# A nanobody against a double-stranded RNA-binding domain

A patch of protein helix that mixes hydrocarbon with charge poses a double problem. A binder has to cover the nonpolar side chains closely enough to displace water, while leaving the neighboring charges either solvated or suitably paired. The site studied here, on the DRBM domain of Arabidopsis thaliana double-stranded RNA-binding protein 2, was of this kind, and the binder was a nanobody of 126 residues.

Target sequence: VYKNLLQEIAQRVGAPLPRYTTFRSGLGHQPVFTGTVELAGITFTGDPAKNKKQAEKNAAMAAWSSLKQ

Starting nanobody: QVQLVESGGGLVQAGGSLRLSCAASGNLSNALIVGWYRQTPGSQRELVATILYINGRAAGNTNYVDSVKGRFTISGDNAKNTVYLQMSSLKPEDTAVYYCNLQQPSLSRPRLDEYWGQGTQVTVSS

Computed backbone of the complex, before any changes:
């Protein structure tokens, strides 16, 4: 849901599609992922997660929360 | 919740200029995307220009339909809660009803709420 919203926003303002990056940390058998998303030149960081997919979802949620204020 | 009032339309000769204004009532601190669209009879509304707002301020990220690039400029005046469309080098093809559109994050759902103005007529004569 949130990833789709960010994509819609980018399309409407002629910006590139949102770009996600994940950073891995923690122990090898219990990694922790933190994601970021760049929308229209602004970067948002999500809460840590157990895998990359959730880290990206968390980043999108953080972006939406910030845009909502 | 949000009312949009367009102004500045009218009759102008080809090659001339007009500035359209879109004044918003209510709380614009939540605006995210503001844009101008235009429509001629028998056609769908067409995007003209959009501008991104961040924290209630125009952020400078703009998008234009190719046919108006270099001639039209969208901008905002945060103090007046107003968005403008400066139109220059006008052509008869620019004749249309111009509509202001505002999108903001919904307070209750992860969605964008959308608001339209009533439209203002722009007529470009040769």
């Amino acid at each position: 849901v949130y990833k789709n919203l960010l994509q819609e926003i980018a399309q409407r303002v002629g910006a590139p599609l949102p770009r996600y990056t994940t950073f891995r940390s923690g122990l090898g058998h219990q990694p922790v992922f933190t994601g970021t998303v760049e929308l229209a030149g602004i970067t948002f960081t999500g809460d840590p997660a157990k895998n990359k997919k959730q880290a990206e979802k968390n980043a999108a949620m953080a972006a939406w929360s910030s845009l909502k204020q | 919740q949000v009312q949009l009032v367009e102004s500045g339309g009218g009759l102008v000769q080809a090659g001339g200029s007009l500035r359209l204004s879109c004044a918003a009532s209510g709380n614009l601190s939540n605006a995210l995307i503001v844009g101008w669209y235009r429509q001629t009879p028998g056609s769908q509304r067409e995007l003209v220009a959009t501008i991104l707002y961040i924290n209630g301020r125009a952020a400078g990220n703009t998008n234009y339909v190719d046919s108006v690039k270099g001639r039209f400029t969208i901008s905002g005046d945060n103090a007046k809660n107003t968005v403008y469309l400066q139109m220059s080098s006008l052509k008869p093809e620019d004749t249309a009803v111009y509509y202001c559109n505002l999108q903001q994050p919904s307070l209750s759902r992860p969605r964008l709420d959308e608001y339209w103005g009533q439209g203002t007529q722009v007529t470009v004569s040769s």

Residues are numbered sequentially along each chain, without an antibody numbering scheme. All structures and binding effects were model predictions, and experiments might show something different.

At the start, the nanobody's first binding loop, CDR1, laid L32 against target I9 and L67, and I33 against target I9, R12 and V13. In CDR2, L52 and I54 met target V13 and I42, respectively. CDR3 brought P105 and L112 to target W64, and P110 to target V1 and Y2. The target's R12 had several polar partners: binder Q103 and E114 at its side chain, and binder T50 at its backbone.

Each variant was made from the best design so far and compared with it.

## Y53I

Y53I, in CDR2, was predicted to be helpful. Neither tyrosine nor isoleucine touched the target steadily, and the contacts that changed lay in CDR1. There L32 left target I9 and L67, S29 settled against target K68, and N30 formed hydrogen bonds to the backbone of target S66 and L67. The smaller, branched side chain may have let the loops sit differently, although the contacts did not show how. This variant became the best design so far.

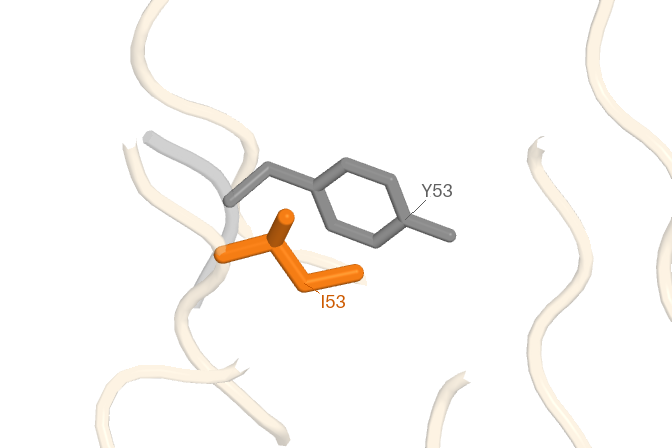
Y53I, with the old side chain in gray and the new one in orange; target residues, blue in the close-ups, are too distant to appear here. Throughout, dashed lines are the polar contacts of just the one model drawn; a bond that most other predictions lack is treated as absent in the text.

## I33T/P105A

Predicted affinity fell with I33T/P105A. In CDR1, threonine kept isoleucine's contacts with target R12 and V13 but lost I9. In CDR3, alanine kept proline's contacts with target W64 and K68 but lost L67. Binder L32 returned to target I9 and binder Y37 hydrogen-bonded to target R12, while the newly acquired contacts of S29 and N30 disappeared. Each substitution removed hydrocarbon from a nonpolar surface, so either could have been responsible. Neither was kept.

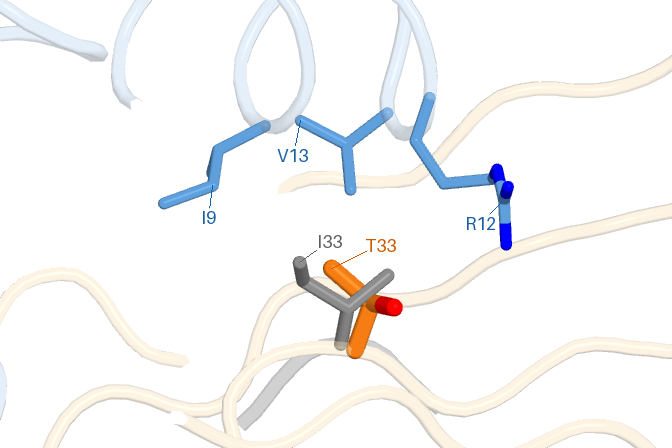
I33T beside target I9, R12 and V13.

## S29P/L107P

The calculation favored S29P/L107P. In CDR1, P29 rested on target K68 as serine had, and in CDR3, P107 only grazed that lysine, as leucine had. The unchanged contacts offered no explanation. Proline restricts backbone rotation, and a loop already held near its bound shape loses less freedom on binding, which may have applied to either position. Both prolines joined Y53I in the best design so far.

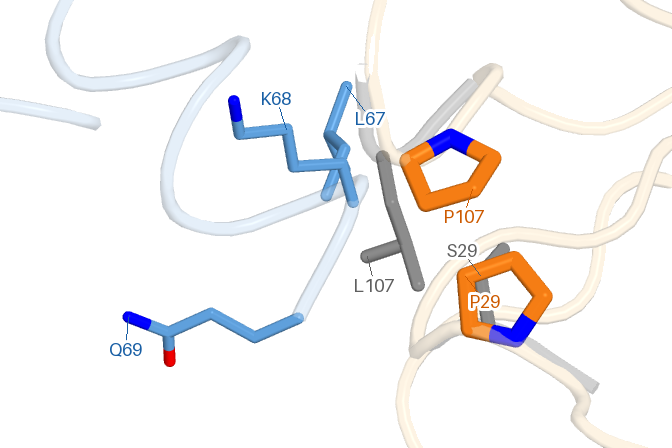
S29P and L107P near target L67, K68 and Q69.

## S106E/P110I

The CDR3 variant S106E/P110I was predicted to bind more weakly. Glutamate at 106, like serine, merely brushed target W64 and K68, and it formed no salt bridge with the lysine. Isoleucine at 110 extended proline's contact with target V1 to Y2 and L5. The broader contact may have been outweighed by the loss of a rigid proline or by an unpaired charge. The pair was dropped.

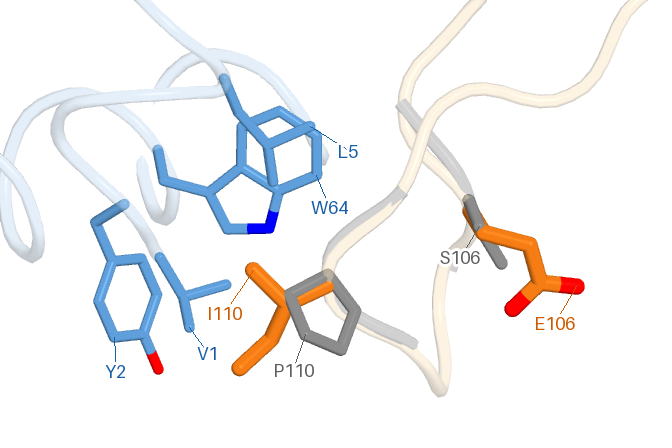
S106E and P110I with target V1, Y2, L5 and W64.

## V34R

V34R left predicted affinity about where it was. This CDR1 position had no lasting contact with the target as either valine or arginine, so the new charge had no partner across the interface. Nearby, binder I33 picked up target R12 and framework N63 picked up target V13, with no evident benefit. Valine was retained.

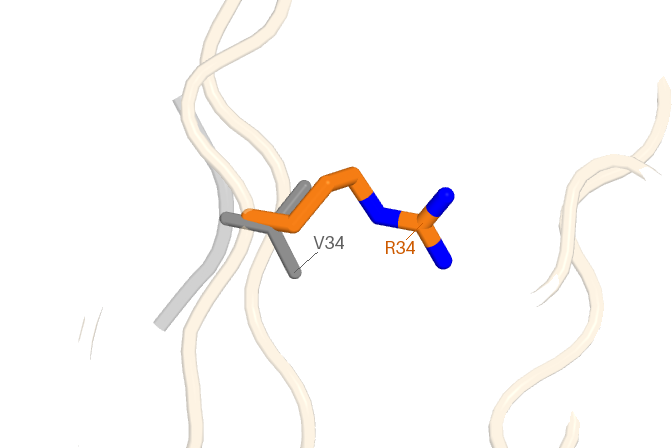
V34R, with no target residue close enough to be drawn.

## Q103E/S108D

Q103E/S108D, in CDR3, was predicted to be harmless but no improvement. Glutamine at 103 had hydrogen-bonded to target R12 and lain against it, whereas glutamate formed a salt bridge. Position 108 stayed clear of the target with either residue. A carboxylate must shed tightly held water to pair with arginine, and that cost may have canceled the attraction. The substitutions were not adopted.

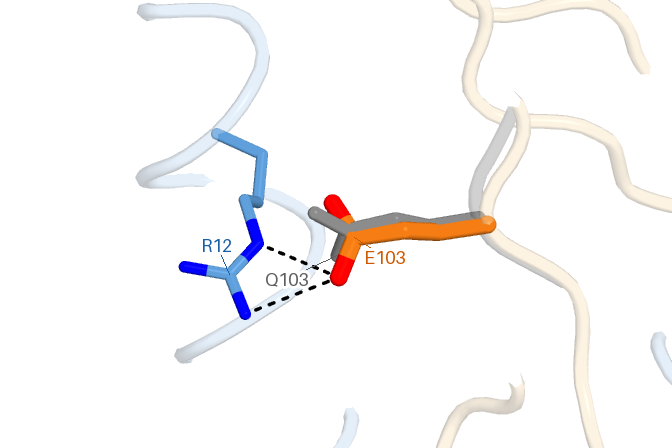
Q103E next to target R12.

## N30R

The calculation was essentially indifferent to N30R. In CDR1, asparagine had hydrogen-bonded to the backbone of target S66 and lain against L67 and Q69. Arginine also bonded to S66 and touched L67, and it preserved the main-chain hydrogen bonds to L67 and Q69. Binder L52 and I54 lost touch with target I9 and L67, respectively, while the I33 and N63 contacts seen with V34R reappeared. Much of this position's role seemed to lie in its backbone, which both residues could supply. N30 stayed.

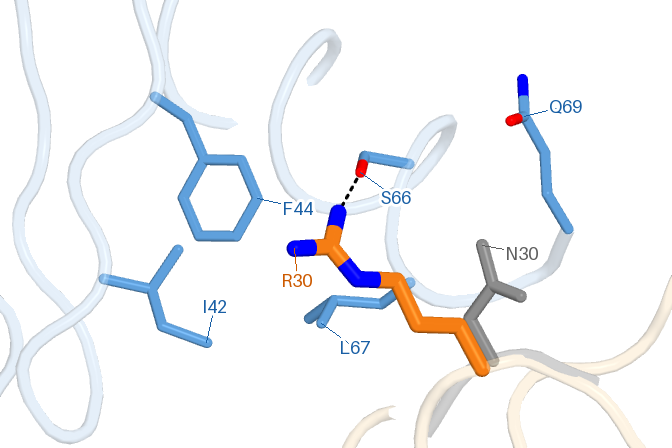
N30R among target I42, F44, S66, L67 and Q69.

## N55R/A58P

With N55R/A58P in CDR2, predicted binding was little changed. Arginine reached target S66 and made a hydrogen bond where asparagine had made no steady contact, and position 58 remained away from the target. An exposed hydrogen bond often just replaces one to water, which could explain the lack of gain. The pair was set aside.

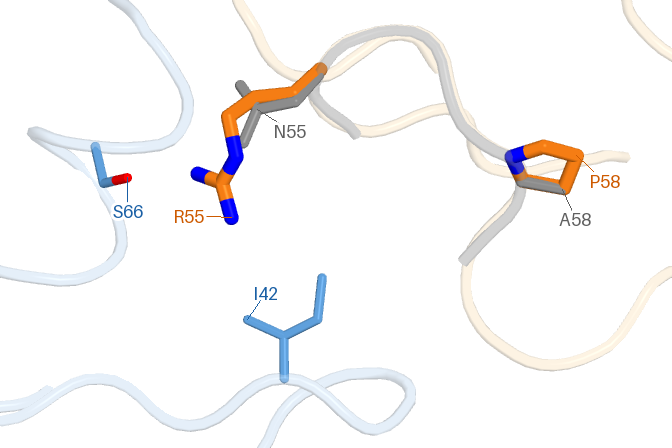
N55R and A58P, with target I42 and S66.

## P105R

P105R was strongly disfavored by the calculation. Proline had nestled against target W64, L67 and K68, but with arginine no reliable bound structure emerged. The substitution exchanged a compact, rigid ring for a long, flexible cation beside a target lysine. The likeliest reading was that this spot depended on both the ring's nonpolar fit and its restraint of CDR3. Proline was kept.

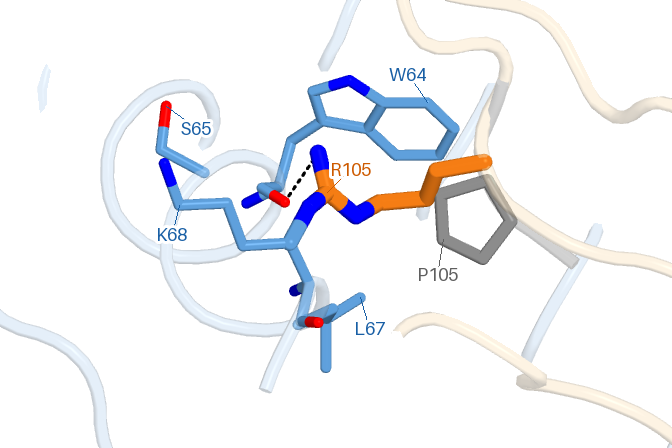
P105R with target W64, S65, L67 and K68.

## N30Y

N30Y was predicted to be neither helpful nor harmful. Tyrosine lay against target S66 and L67 and kept the main-chain hydrogen bond to L67, but gave up asparagine's bonds to S66 and Q69. The contacts elsewhere shifted as they had with N30R. Such different side chains performing alike suggested a tolerant edge position, where nonpolar contact could stand in for some hydrogen bonding. The best design so far was unchanged.

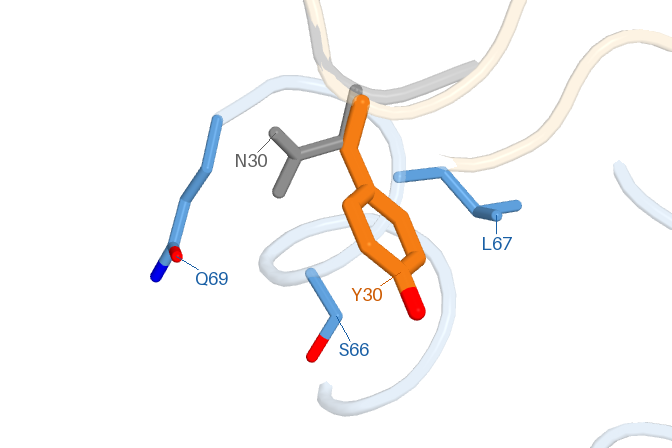
N30Y alongside target S66, L67 and Q69.

## R109S

Predicted affinity scarcely moved with R109S. Arginine at this CDR3 position had only skimmed target W64, and serine did the same. Although arginine can stack favorably on tryptophan, the result suggested that it gained little from doing so here. The substitution was not carried forward.

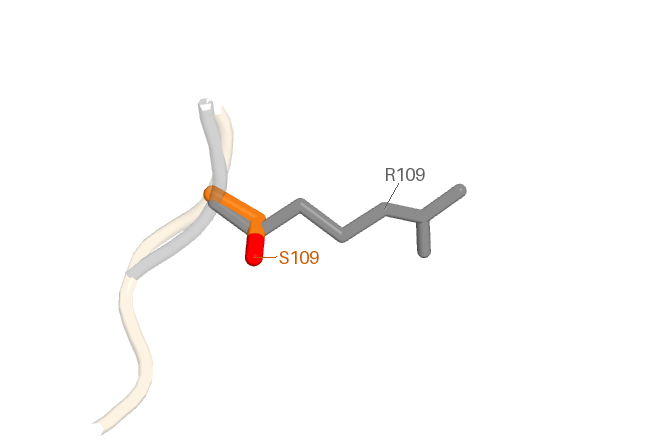
R109S, with no target residue near enough to be shown.

## N30I/P105W

N30I/P105W was predicted to bind far more weakly. No dependable pose was found to replace the one in which N30 bonded to the end of the target's last helix and P105 met target W64, L67 and K68. Tryptophan is nonpolar, but much bulkier than proline and unable to constrain the backbone as proline does. The earlier single substitutions made position 105 the likelier cause, though N30I was not tested alone. Both were discarded.

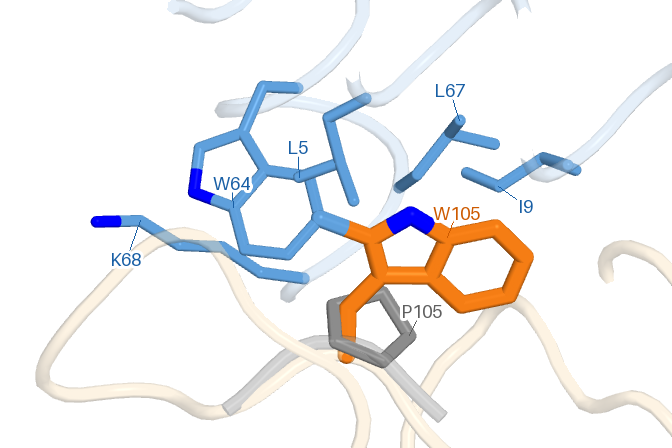
P105W with target L5, I9, W64, L67 and K68.

## P105S/P110F

Predicted affinity dropped sharply with P105S/P110F, and the complex could not be modeled with confidence. Serine put a small polar group where proline had covered target W64, L67 and K68, while phenylalanine added bulk where the other proline had touched target V1. Removing both rings may also have loosened CDR3, but their effects could not be separated. The prolines remained.

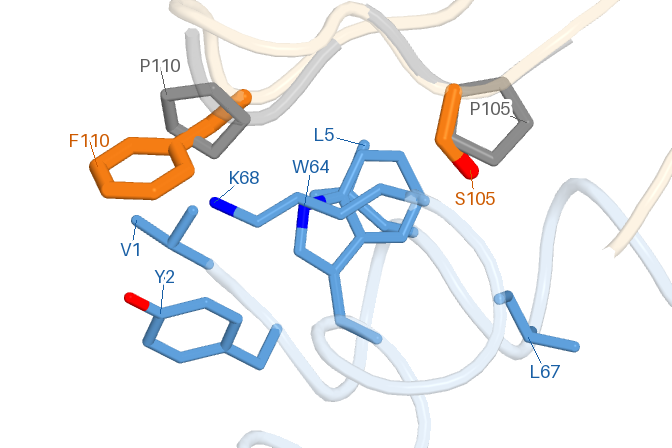
P105S and P110F with target V1, Y2, L5, W64, L67 and K68.

## N30S/P105G

N30S/P105G was predicted to be very harmful, and it yielded no trustworthy pose. Serine shortened the side chain that had reached target S66, L67 and Q69. Glycine removed the ring that had rested on target W64, L67 and K68 and made the backbone far more flexible. Suspicion again fell mainly on position 105, without clearing N30S. The variant was rejected.

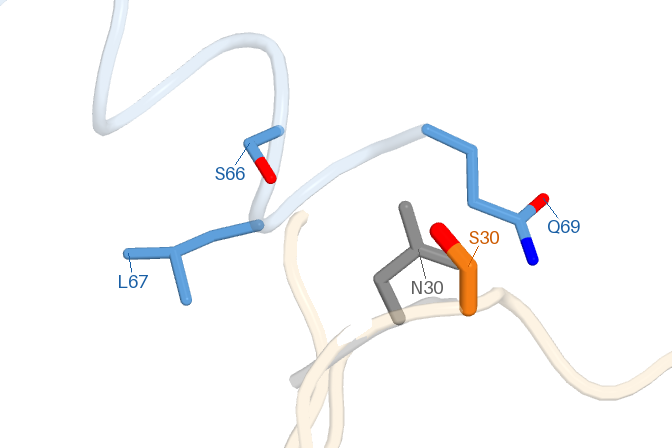
N30S near target S66, L67 and Q69.

## P29I

P29I was predicted to weaken binding. Isoleucine still lay against target K68, but the adjacent N30 lost its main-chain hydrogen bond to target L67. Binder L52 also left target I9, while N63 gained target V13. Since serine, proline and isoleucine all reached the lysine, proline's advantage here probably came from shaping the CDR1 backbone. P29 was retained.

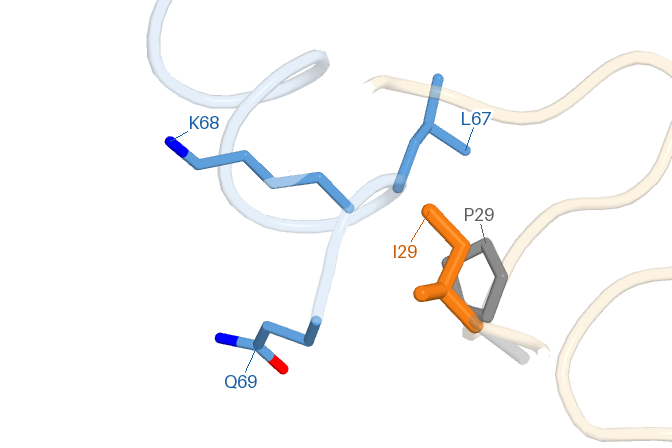
P29I beside target L67, K68 and Q69.

## P107W/L112Y

The calculation weighed heavily against P107W/L112Y and produced no credible bound arrangement. In CDR3, P107 had been at the fringe of target K68, whereas L112 had fitted against target E8, I9 and W64. Tyrosine may have been the wrong size and shape for that space, or the loop may have suffered from losing its proline. Neither substitution was taken up.

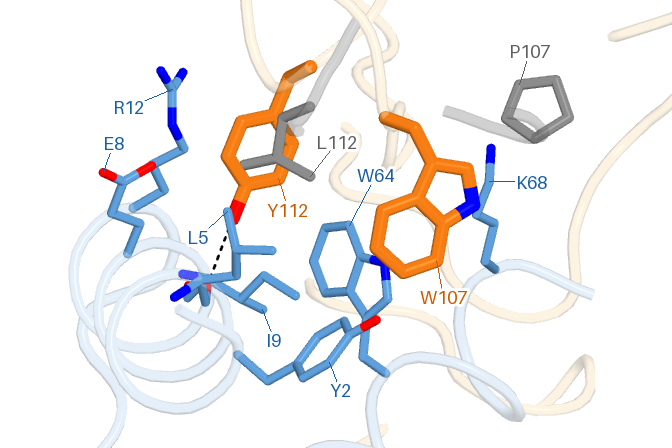
P107W and L112Y with target Y2, L5, E8, I9, R12, W64 and K68.

## A31S/L112I

Predicted affinity declined with A31S/L112I. In CDR1, serine preserved alanine's contacts with target L67 and added a hydrogen bond to its backbone. However, binder N30 lost its hold on target S66 and L67 while gaining a bond to the backbone of Q69. Isoleucine at 112 touched target E8 and R12 but no longer I9 or W64, so moving a methyl branch appeared to cost the most hydrophobic of leucine's contacts. Either disturbance could have explained the result, and the pair was not kept.

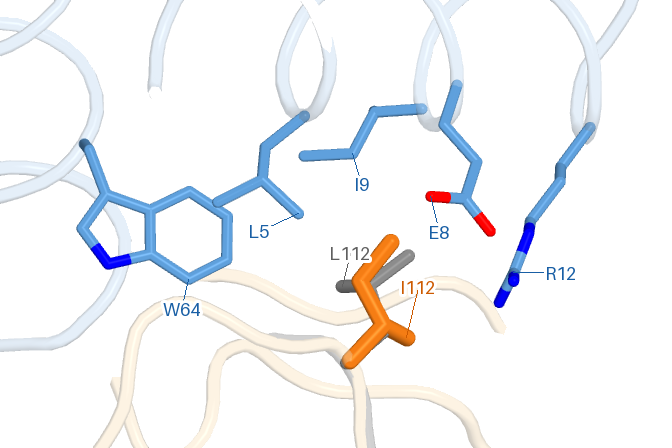
L112I with target L5, E8, I9, R12 and W64.

## L52Y/P110H

L52Y/P110H was predicted to bind much more weakly, with no convincing pose. In CDR2, leucine had covered target I9 and V13, an aliphatic surface that may have had no room for tyrosine's ring and hydroxyl. Histidine replaced the CDR3 proline at target V1 with a polar, less constraining residue. The blame could not be divided, and both substitutions were abandoned.

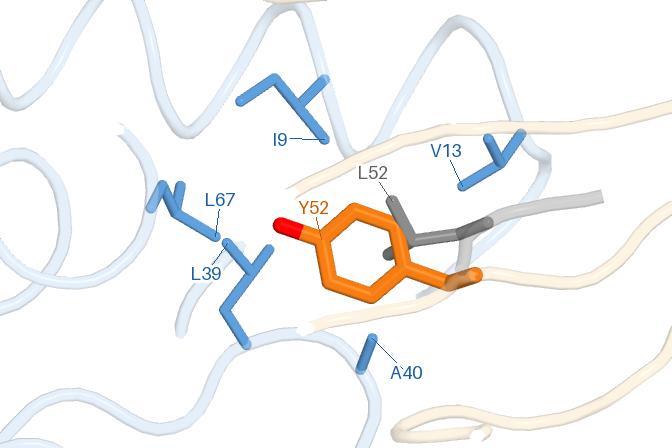
L52Y with target I9, V13, L39, A40 and L67.

## The resulting design

The best design overall was S29P/Y53I/L107P. The calculation strongly favored it over the starting nanobody, although its modeled interface was only moderately confident.

Final nanobody: QVQLVESGGGLVQAGGSLRLSCAASGNLPNALIVGWYRQTPGSQRELVATILIINGRAAGNTNYVDSVKGRFTISGDNAKNTVYLQMSSLKPEDTAVYYCNLQQPSPSRPRLDEYWGQGTQVTVSS

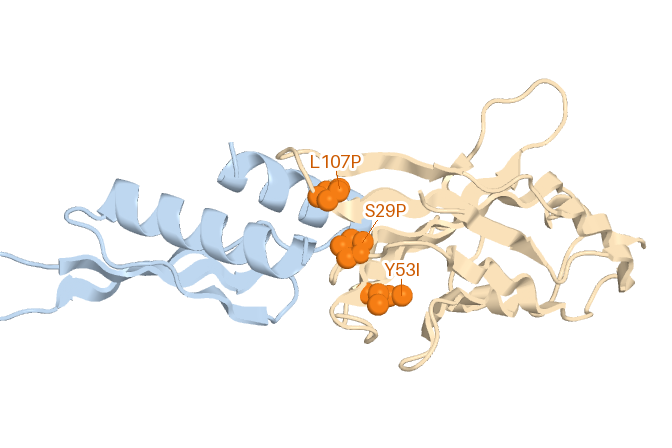
The final complex, with the target in pale blue, the binder in pale orange, and the side chains of S29P, Y53I and L107P as orange spheres.

## What the target wanted from a binder

The predictions favored compact, nonpolar side chains over the target's hydrophobic patch. Binder I33 and L52 covered target I9 and V13, I54 met I42 and L67, P105 rested on W64, L67 and K68, and L112 fitted against E8, I9 and W64. Proline at 105 had the strongest support, since every variant that replaced it fared worse, although only arginine was tried alone. Variants with aromatic residues at 52 or 112 were also strongly disfavored, each in combination with the loss of a proline.

The polar contacts in the favored design relied largely on backbone. Binder N30 and A31 bonded to the end of the target's last helix, with position 30 also accepting arginine or tyrosine. Binder T50 bonded to the backbone of target R12, whose side chain was served adequately by a neutral Q103.

Around these contacts, the predictions favored isoleucine over tyrosine at 53 and proline at 29, with the prolines at 107 and 110 supported only by paired substitutions. Variants that added a salt bridge or a peripheral hydrogen bond brought no predicted gain. The changes to avoid were those that removed loop prolines or altered the size and shape of the side chains on the hydrophobic patch.